# Recognizing a Mixed Aromatic and Charged Surface on NusB

The target was the transcription antitermination protein NusB from Hyphomicrobiales, a member of a bacterial family that helps RNA polymerase read through termination signals.

Target sequence: MSAAVRKSEPSGPSARGMARLSAVQAVFQLLQSDDKASDVVEQFLKFRIAEGGDAGMPAEADRPFFRSLVSGVEADQAALMALVEGALASDWKIARLDRLMRAVLVTGVHEMKARRDVPAAVILSEYARVAGQFYQGNEPGFVTSVLDRIGRQLRPDEFAARDAQTPKDG

The starting binder was a 71-residue minibinder.

Starting design: MTREEKLEQAQRALARYLEVRRNGPDSDINATGRAFEEMWTALRALGVNPMALVSDELAELLARAIREAEQ

Predicted structure:
């Protein structure tokens, strides 16, 4: 008798998944303004939507994880932007991407770089899903491609093992 | 700009973003992100914290707020 969950049980957002979505929004705010990460983080942490339908971070979100992502991006922003730019096509500069896409990419790269405890496959799927919340075209695939390229630079052994276990098929 | 005008601008910008997002940009890779930026700016001008997913529910909340502001 199950499950009442009409969607796939494992496909609902995890506490970390909710934190990632909020972190991308906070990073976007940092890119749009002169705000400090500490102020933006406190703003997001003070607003919960458990009681209402207004915008806000869900009560179930992993708040320490959210804070670590946003603060980590601010602290490493130049290096993260350089990694993203190096993964773009040769005639593309990161400044030509809209700020929302930059926020998705730098947050994903930061997690790939700083959180070895999180499998690369999880990071790839999670940031494609986060992008899909904001974009309905080919953008989630673009996010996966960029993060995959950077991930192979940052975690070569992990990606080699992943490739050996999962034969490629389009 | 009056509060009512800001609410109407936010409602239009949200509706515009949702439409562009739904249709997907074929010839301008930045179209969806630019519409999102405009919506974000309009929501901040109202003092709304745009922390969550934008949705039809937010559009209804803005419409409700516009009606109350006309009182």
């Amino acid at each position: 008798m199950s499950a009442a969950v009409r969607k796939s049980e494992p496909s609902g957002p995890s506490a970390r998944g909710m934190a990632r979505l909020s972190a991308v929004q906070a990073v976007f705010q940092l890119l749009q303004s002169d705000d400090k990460a500490s102020d933006v983080v406190e703003q997001f942490l003070k607003f919960r939507i458990a009681e209402g339908g207004d915008a806000g971070m869900p009560a179930e979100a992993d708040r320490p994880f959210f804070r670590s992502l946003v603060s980590g991006v601010e602290a490493d922003q130049a290096a993260l932007m350089a990694l993203v730019e190096g993964a773009l096509a040769s005639d593309w500069k990161i400044a030509r991407l809209d700020r929302l896409m930059r926020a998705v990419l730098v947050t994903g790269v930061h997690e790939m770089k700083a959180r070895r405890d999180v499998p690369a496959a999880v990071i790839l799927s999670e940031y494609a899903r986060v992008a899909g919340q904001f974009y309905q075209g080919n953008e989630p695939g673009f996010v996966t491609s960029v993060l995959d390229r950077i991930g192979r630079q940052l975690r070569p052994d992990e990606f080699a093992a992943r490739d050996a276990q999962t034969p490629k098929d389009g | 700009m009056t509060r009512e005008e800001k609410l109407e601008q936010a409602q239009r910008a949200l509706a515009r973003y949702l439409e562009v997002r739904r249709n997907g940009p074929d010839s301008d890779i930045n179209a969806t992100g630019r519409a999102f930026e405009e919506m974000w700016t309009a929501l901040r001008a109202l003092g709304v914290n745009p922390m969550a997913l934008v949705s039809d529910e937010l559009a209804e909340l803005l419409a409700r707020a516009i009606r109350e502001a006309e009182q």

The site posed a mixed chemical problem. Target aromatics (F28, F44, F134, F142, W92) offered greasy surface, but charged groups such as R96, R99, D35 and D98 lay among them, and loops around Q133 exposed polar backbone. A binder had to cover the first without neglecting the others. In the starting model, binder helix 1 reached the Q133 to Q136 stretch through Y17 and R21, helix 2 laid F36 and W40 over F28, and a loop placed M51 near F44 and F47.

Structures and outcomes alike were computed by a prediction model, not measured, and real binding may differ. Each variant was compared with the working design, meaning the best found so far.

## 1. R to H at position 22 with I to T at position 29

According to the prediction, R to H at position 22 with I to T at position 29 made the binder worse at holding the target, so the starting design was kept. R22, on helix 1, had only grazed target Q136, while I29, in the loop before helix 2, had packed against target W92. The variant's placement was too uncertain to read new contacts. Threonine is smaller and more polar than isoleucine, which may have suited W92 less well, but the two substitutions were not separated.

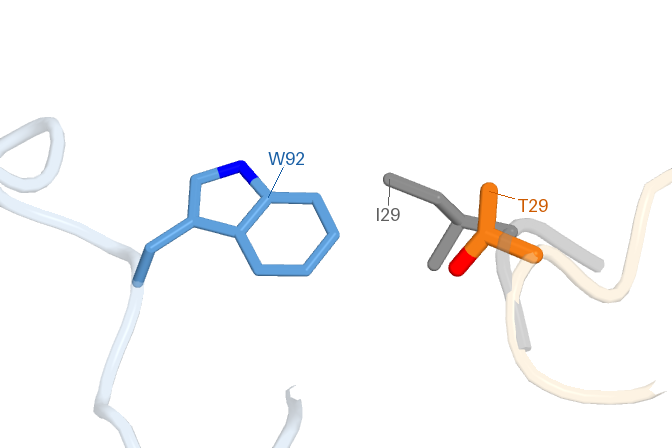
I to T at position 29 near target W92, with the old side chain in gray, the new one in orange and the target in blue. These views use one predicted model apiece and draw its polar contacts as dashes; the description keeps to bonds found in a majority of the models.

## 2. E to A at position 60

Set against the working design, the variant with E to A at position 60 was predicted to outperform it, and it became the new working design. This helix 3 residue had no steady contact with the target as glutamate and none as alanine. The only recorded change was elsewhere: binder N30 no longer packed on target D98. The contacts do not explain the gain.

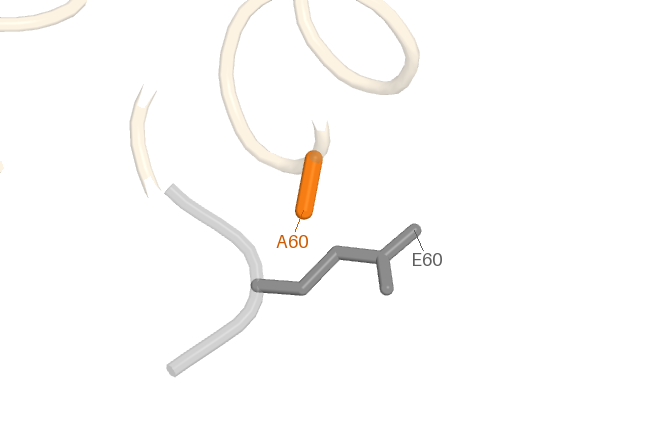
E to A at position 60, with the old binder laid onto the new pose and no target residue close enough to be drawn.

## 3. Y to N at position 17 with R to E at position 21

The computed verdict on Y to N at position 17 with R to E at position 21 was strongly detrimental, and the working design stood. Both residues lie on helix 1. Y17 had hydrogen-bonded to the backbone of target F134; R21 had done the same at Q133 while packing on F134, Y135 and Q136. No dependable pose emerged for the variant. Both new side chains are shorter and lack the originals' reach, a plausible reason for the loss, though their shares are unknown.

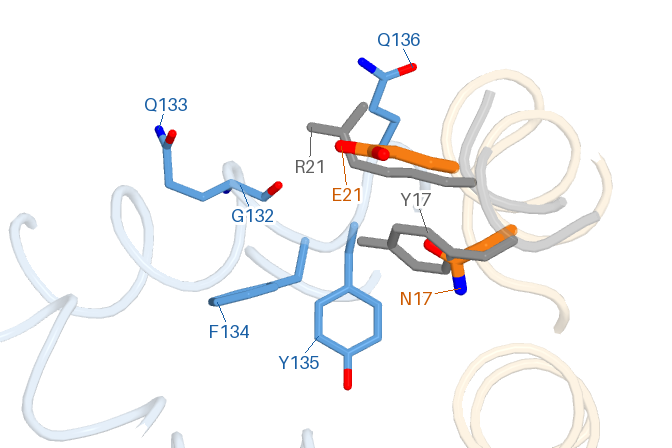
Y to N at position 17 and R to E at position 21, with the variant laid onto the earlier design's pose near target Q133, F134, Y135 and Q136.

## 4. F to L at position 36

According to the prediction, F to L at position 36 made the binder far worse at holding the target, and it was not carried forward. F36, on helix 2, had packed on target F28, L100 and F134. The model gave no trustworthy placement for the leucine variant. Leucine is also hydrophobic, so greasiness alone was apparently not enough; the missing aromatic ring probably mattered between two target phenylalanines.

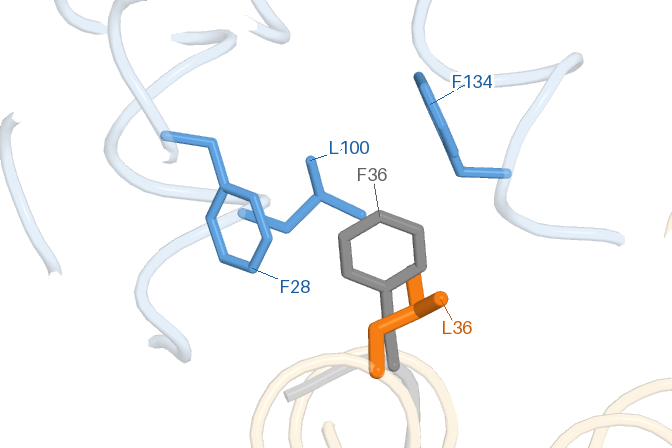
F to L at position 36 near target F28, L100 and F134.

## 5. F to Y at position 36

Set against the working design, the variant with F to Y at position 36 was predicted to outperform it, and it became the new working design. Tyrosine kept the packing on target F28, L100 and F134. Nearby on helix 2, E37 now packed on target Q32, T41 hydrogen-bonded to Q32, and R44 formed a salt bridge with D35. Tyrosine keeps the aromatic ring, which likely preserved the fit; no contact was recorded for its added hydroxyl.

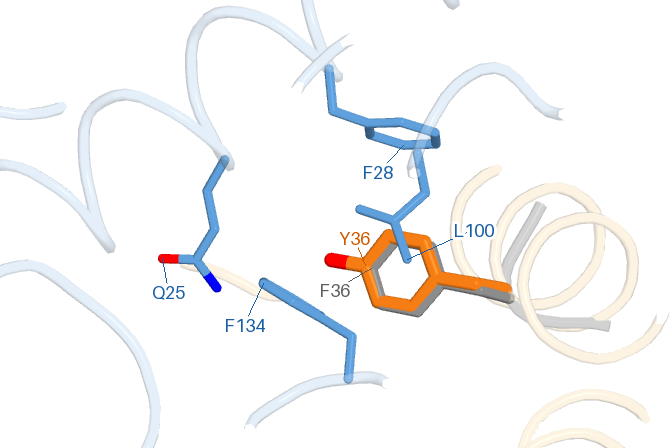
F to Y at position 36 near target Q25, F28, L100 and F134.

## 6. I to F at position 29 with V to S at position 54

The computed verdict on I to F at position 29 with V to S at position 54 was beneficial, and both substitutions entered the working design. I29 had packed on target W92 and F142. Phenylalanine kept F142, gave up W92, and added M101 and E139. Position 54, in the loop before helix 3, had no steady target contact before or after. The larger aromatic side chain may have suited this greasy patch, but the serine's share was not isolated.

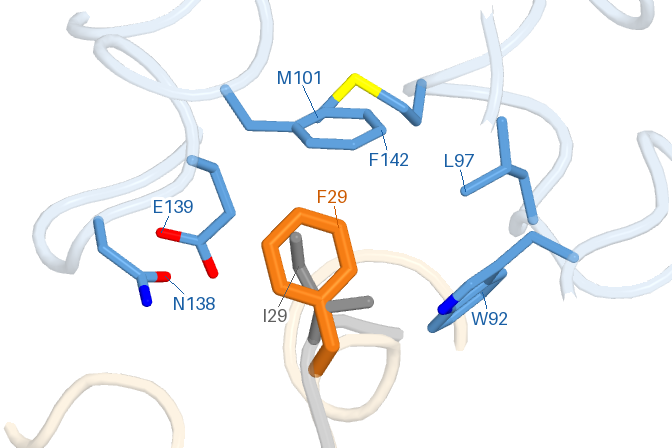
I to F at position 29 near target W92, L97, M101, N138, E139 and F142.

## 7. R to H at position 21 with M to W at position 51

According to the prediction, R to H at position 21 with M to W at position 51 made the binder far worse at holding the target, so the working design was retained. H21 still packed on target F134 and hydrogen-bonded to Q136, but lost the bond to the Q133 backbone. In the loop, W51 kept F44 and F47 and added Q25 and Q43, while the backbone pairing with G56 disappeared. Y17 also lost its bond to the F134 backbone. Histidine's shorter reach may have weakened the helix 1 contacts, though the tryptophan could equally be at fault.

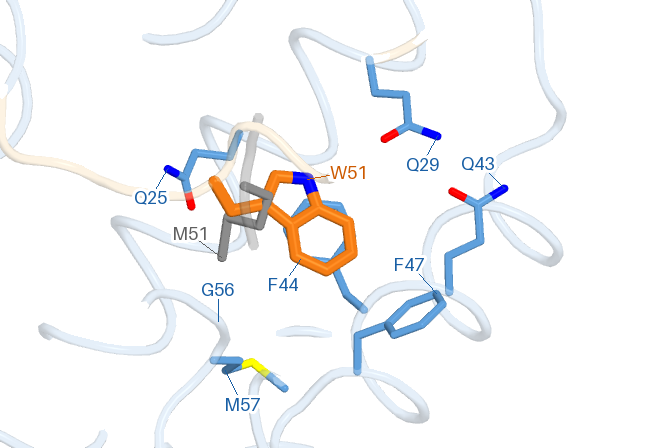
M to W at position 51 near target Q25, Q29, Q43, F44, F47, G56 and M57.

## 8. W to H at position 40 with S to P at position 54

Set against the working design, the variant with W to H at position 40 and S to P at position 54 was predicted to underperform it, and it was set aside. W40, on helix 2, had packed on target F28, Q29 and Q32; H40 kept the first two and lost Q32. P54 gained packing on Q133 and F134, and E37 gained a salt bridge with R99. Histidine's smaller surface is one possible reason these gains did not suffice, but the pair was tested only together.

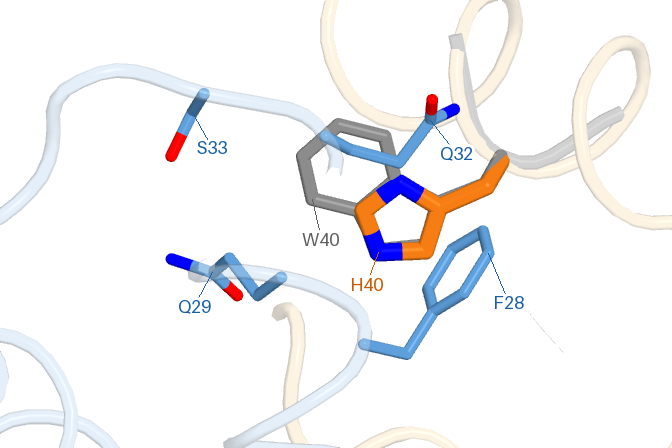
W to H at position 40 near target F28, Q29, Q32 and S33.

## 9. E to A at position 37 with P to V at position 50

The computed verdict on E to A at position 37 with P to V at position 50 was inconsequential, and the working design stayed as it was. E37 had packed on target F28, Q32 and R99 and hydrogen-bonded to the R99 backbone, but it also sat near D98, a like charge. A37 kept only F28. V50, in the loop, gained a backbone hydrogen bond to Q25. Relief from the acidic neighbor may have offset the lost contacts.

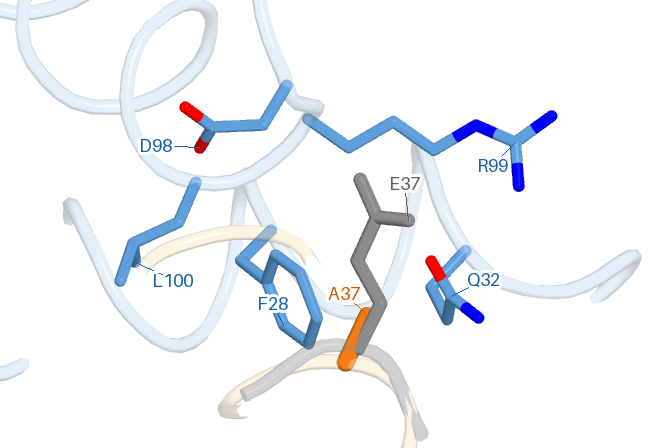
E to A at position 37 near target F28, Q32, D98, R99 and L100.

## 10. P to V at position 50

According to the prediction, P to V at position 50 alone made the binder no better or worse at holding the target, and it was not adopted. P50 had no steady target contact, and V50 merely grazed Q25. Binder L53 gained packing on target L21 and F134, while M51 lost its backbone pairing with G56. These shifts may have balanced out. With V50 near neutral alone, the alanine in the previous pair also looked roughly neutral.

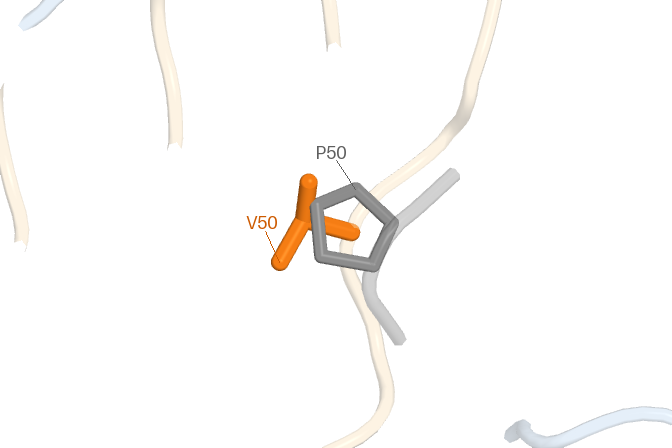
P to V at position 50, with no target residue close enough to be drawn.

## 11. R to Q at position 21

Set against the working design, the variant with R to Q at position 21 was predicted to underperform it by a wide margin, and the arginine remained. Q21 still hydrogen-bonded to the target backbone, at Q133 and F134, and packed on F134, but contact with Y135 and Q136 was gone. The helix 2 contacts from E37, T41 and R44 to Q32 and D35 vanished too. Glutamine is shorter and uncharged, so it probably covered this edge less fully.

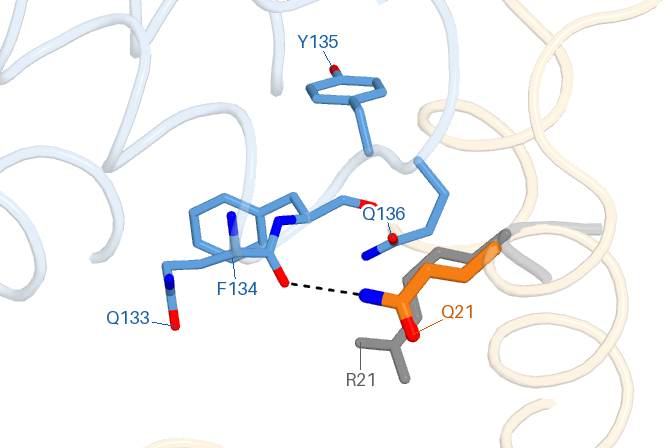
R to Q at position 21 near target Q133, F134, Y135 and Q136.

## 12. G to D at position 33

The computed verdict on G to D at position 33 was strongly detrimental, and the glycine was kept. G33, on helix 2, had only grazed target D98 and Y135. D33 made many more contacts: packing on D98, L100 and Y135, and hydrogen bonds to Y135 and the M101 backbone. Yet F29 lost M101 and E139. Placing an acid against acidic D98 is a likely cost, and the richer contact list did not rescue the variant.

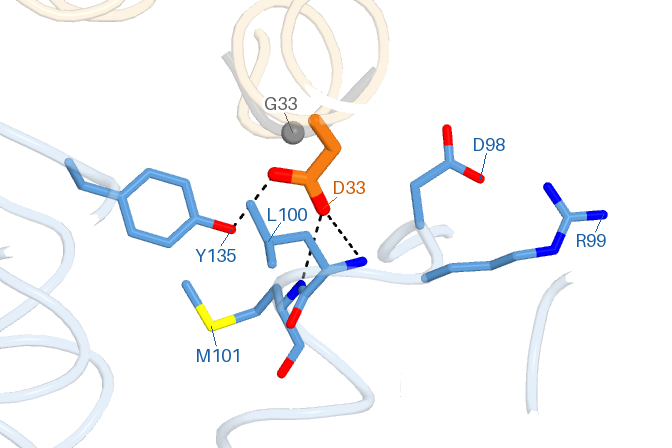
G to D at position 33 near target D98, R99, L100, M101 and Y135.

## 13. N to Y at position 49 with A to L at position 52

According to the prediction, N to Y at position 49 with A to L at position 52 made the binder no better or worse at holding the target, so neither was adopted. Both lie in the loop before helix 3. N49 had only brushed target Q43 and F47, and A52 had no steady contact; Y49 packed on F47, and L52 on F47 and G56. The extra hydrophobic contact may have been offset by R44 losing its salt bridge with D35 and M51 its backbone pairing with G56.

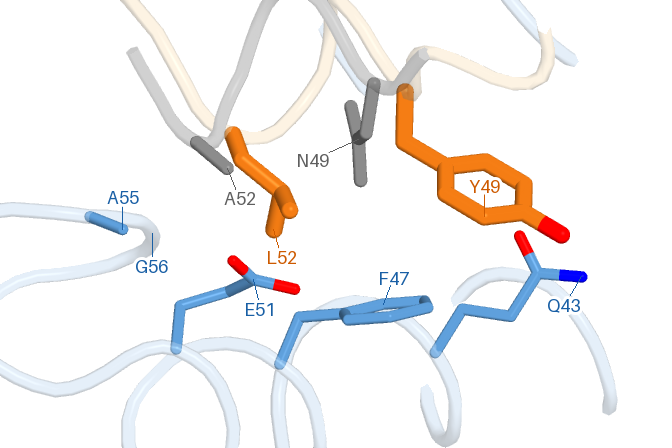
N to Y at position 49 and A to L at position 52 near target Q43, F47, E51, A55 and G56.

## 14. N to R at position 49 with L to R at position 53

Set against the working design, the variant with N to R at position 49 and L to R at position 53 was predicted to outperform it, and both arginines were carried forward. R49 packed on target F47, which N49 had only brushed; R53 packed on L21 and A55, where L53 had just touched A55. S54 and S55 gained contacts with Q133, and S55 with F134, while Y17 and R21 lost their backbone bonds there. Arginine's long side chain may have helped at either position, but the pair was not split.

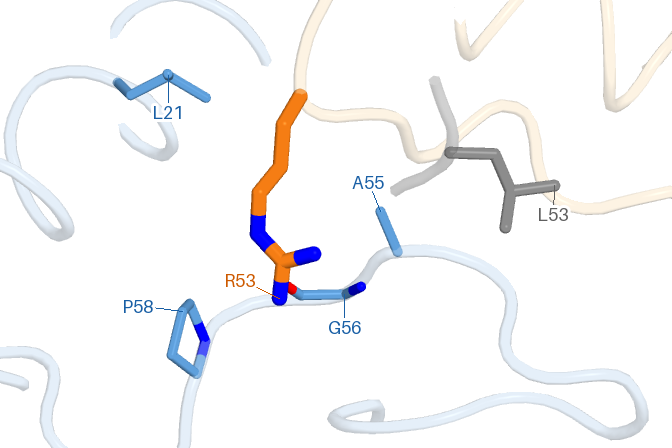
L to R at position 53, with the old binder laid onto the new pose, near target L21, A55, G56 and P58.

## 15. Y to L at position 17 with R to Y at position 53

The computed verdict on Y to L at position 17 with R to Y at position 53 was strongly detrimental, and the working design was unchanged. Y17 had hydrogen-bonded to target Q136; L17 made no steady contact. Y53 kept L21, exchanged A55 for G56, M57 and P58, and so was hardly short of partners. Leucine's side chain cannot hydrogen-bond, which may account for part of the loss, though the tyrosine's effect is unresolved.

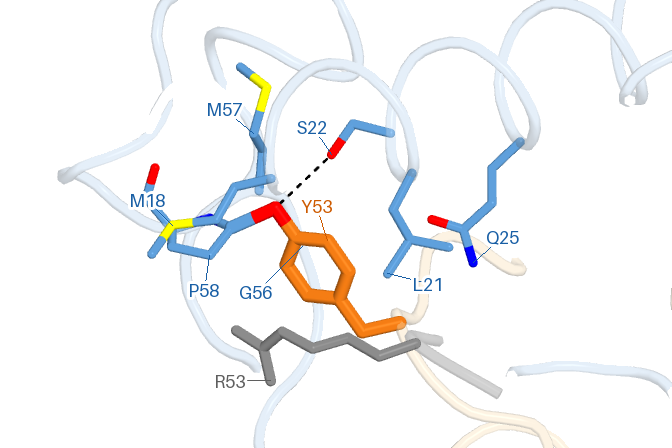
R to Y at position 53 near target M18, L21, S22, Q25, G56, M57 and P58.

## 16. E to N at position 37 with R to E at position 44

According to the prediction, E to N at position 37 with R to E at position 44 made the binder worse at holding the target, and it was not carried forward. N37 kept packing on target F28 and hydrogen-bonded to R99, but lost Q32. On the same helix, R44 had formed a salt bridge with D35; E44 only grazed Q32. Reversing the charge beside an acidic residue is a likely contributor, though the two substitutions came together.

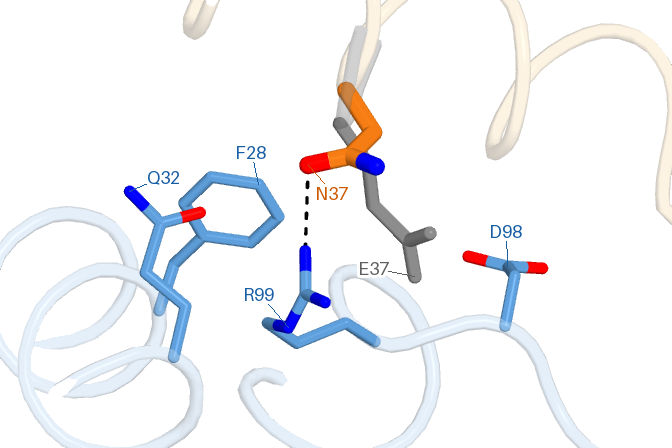
E to N at position 37 near target F28, Q32, D98 and R99.

## 17. R to F at position 49

Set against the working design, the variant with R to F at position 49 was predicted to match it, and R49 stayed. Arginine had packed on target F47; phenylalanine packed on Q43, F44 and F47. Meanwhile, E37 and T41 lost their contacts with Q32. The added aromatic contact may simply have been balanced by those losses.

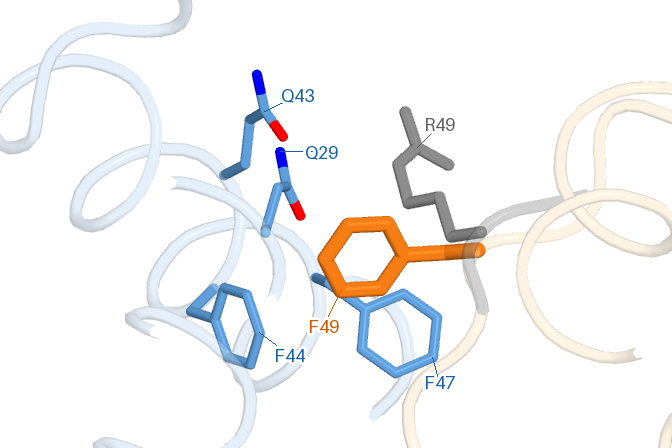
R to F at position 49 near target Q29, Q43, F44 and F47.

## 18. T to V at position 32 with W to Y at position 40

The computed verdict on T to V at position 32 with W to Y at position 40 was detrimental, and the working design was retained. V32, on helix 2, still packed on target Y135, as T32 had. Y40 kept packing on F28 and hydrogen-bonded to Q29, but no longer packed on Q32 or S33. T41 and R44 also lost their contacts with Q32 and D35. Tyrosine's smaller surface is a plausible reason, though the valine was never tested alone.

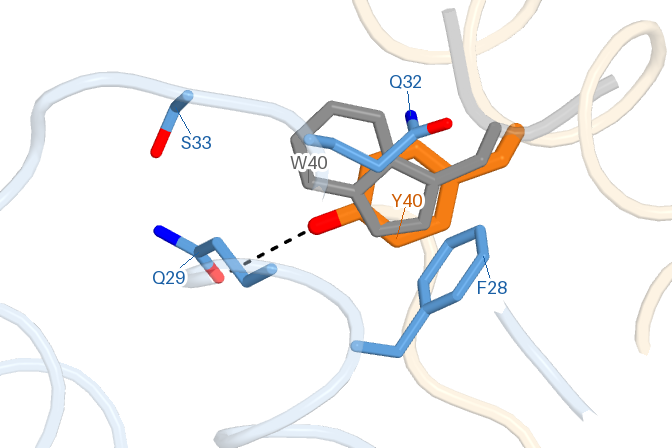
W to Y at position 40 near target F28, Q29, Q32 and S33.

## The final design and what the site favors

The best design overall was the one formed in the fourteenth trial, carrying I29F, F36Y, N49R, L53R, V54S and E60A. It was predicted to be far better than the start.

Final design: MTREEKLEQAQRALARYLEVRRNGPDSDFNATGRAYEEMWTALRALGVRPMARSSDELAALLARAIREAEQ

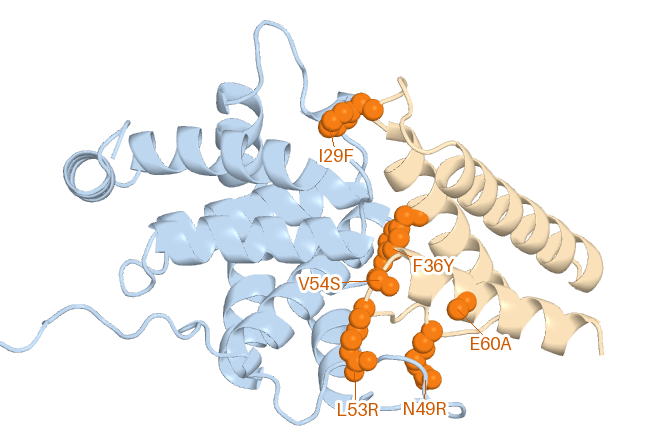
The whole final complex, with the target in pale blue, the binder in pale orange and the side chains that differ from the start as orange spheres.

The predictions favor an aromatic side chain at position 36, set among target F28, L100 and F134: tyrosine was better than phenylalanine, and leucine far worse. They also favor arginine at position 21. Glutamine alone was far worse there, and glutamate and histidine fared as badly in pairs. Its exact contacts seem less essential, since several disappeared in the final design.

Other lessons are less certain. Tryptophan at position 40 looks worth keeping over F28 and Q32, as both pairs that replaced it were worse. Phenylalanine at position 29 and arginine at position 53 arrived in improved pairs, while Y17 was replaced only in pairs that failed badly. Position 49 appears tolerant, with arginine and phenylalanine equivalent in the final setting. Position 37 tolerated alanine, so its glutamate may matter little.

The clearest thing to avoid is an acid at position 33, close to target D98; an acid at position 44, facing D35, is also suspect. Finally, more contacts did not guarantee a better prediction, and the gain at position 60 came with no contact at all.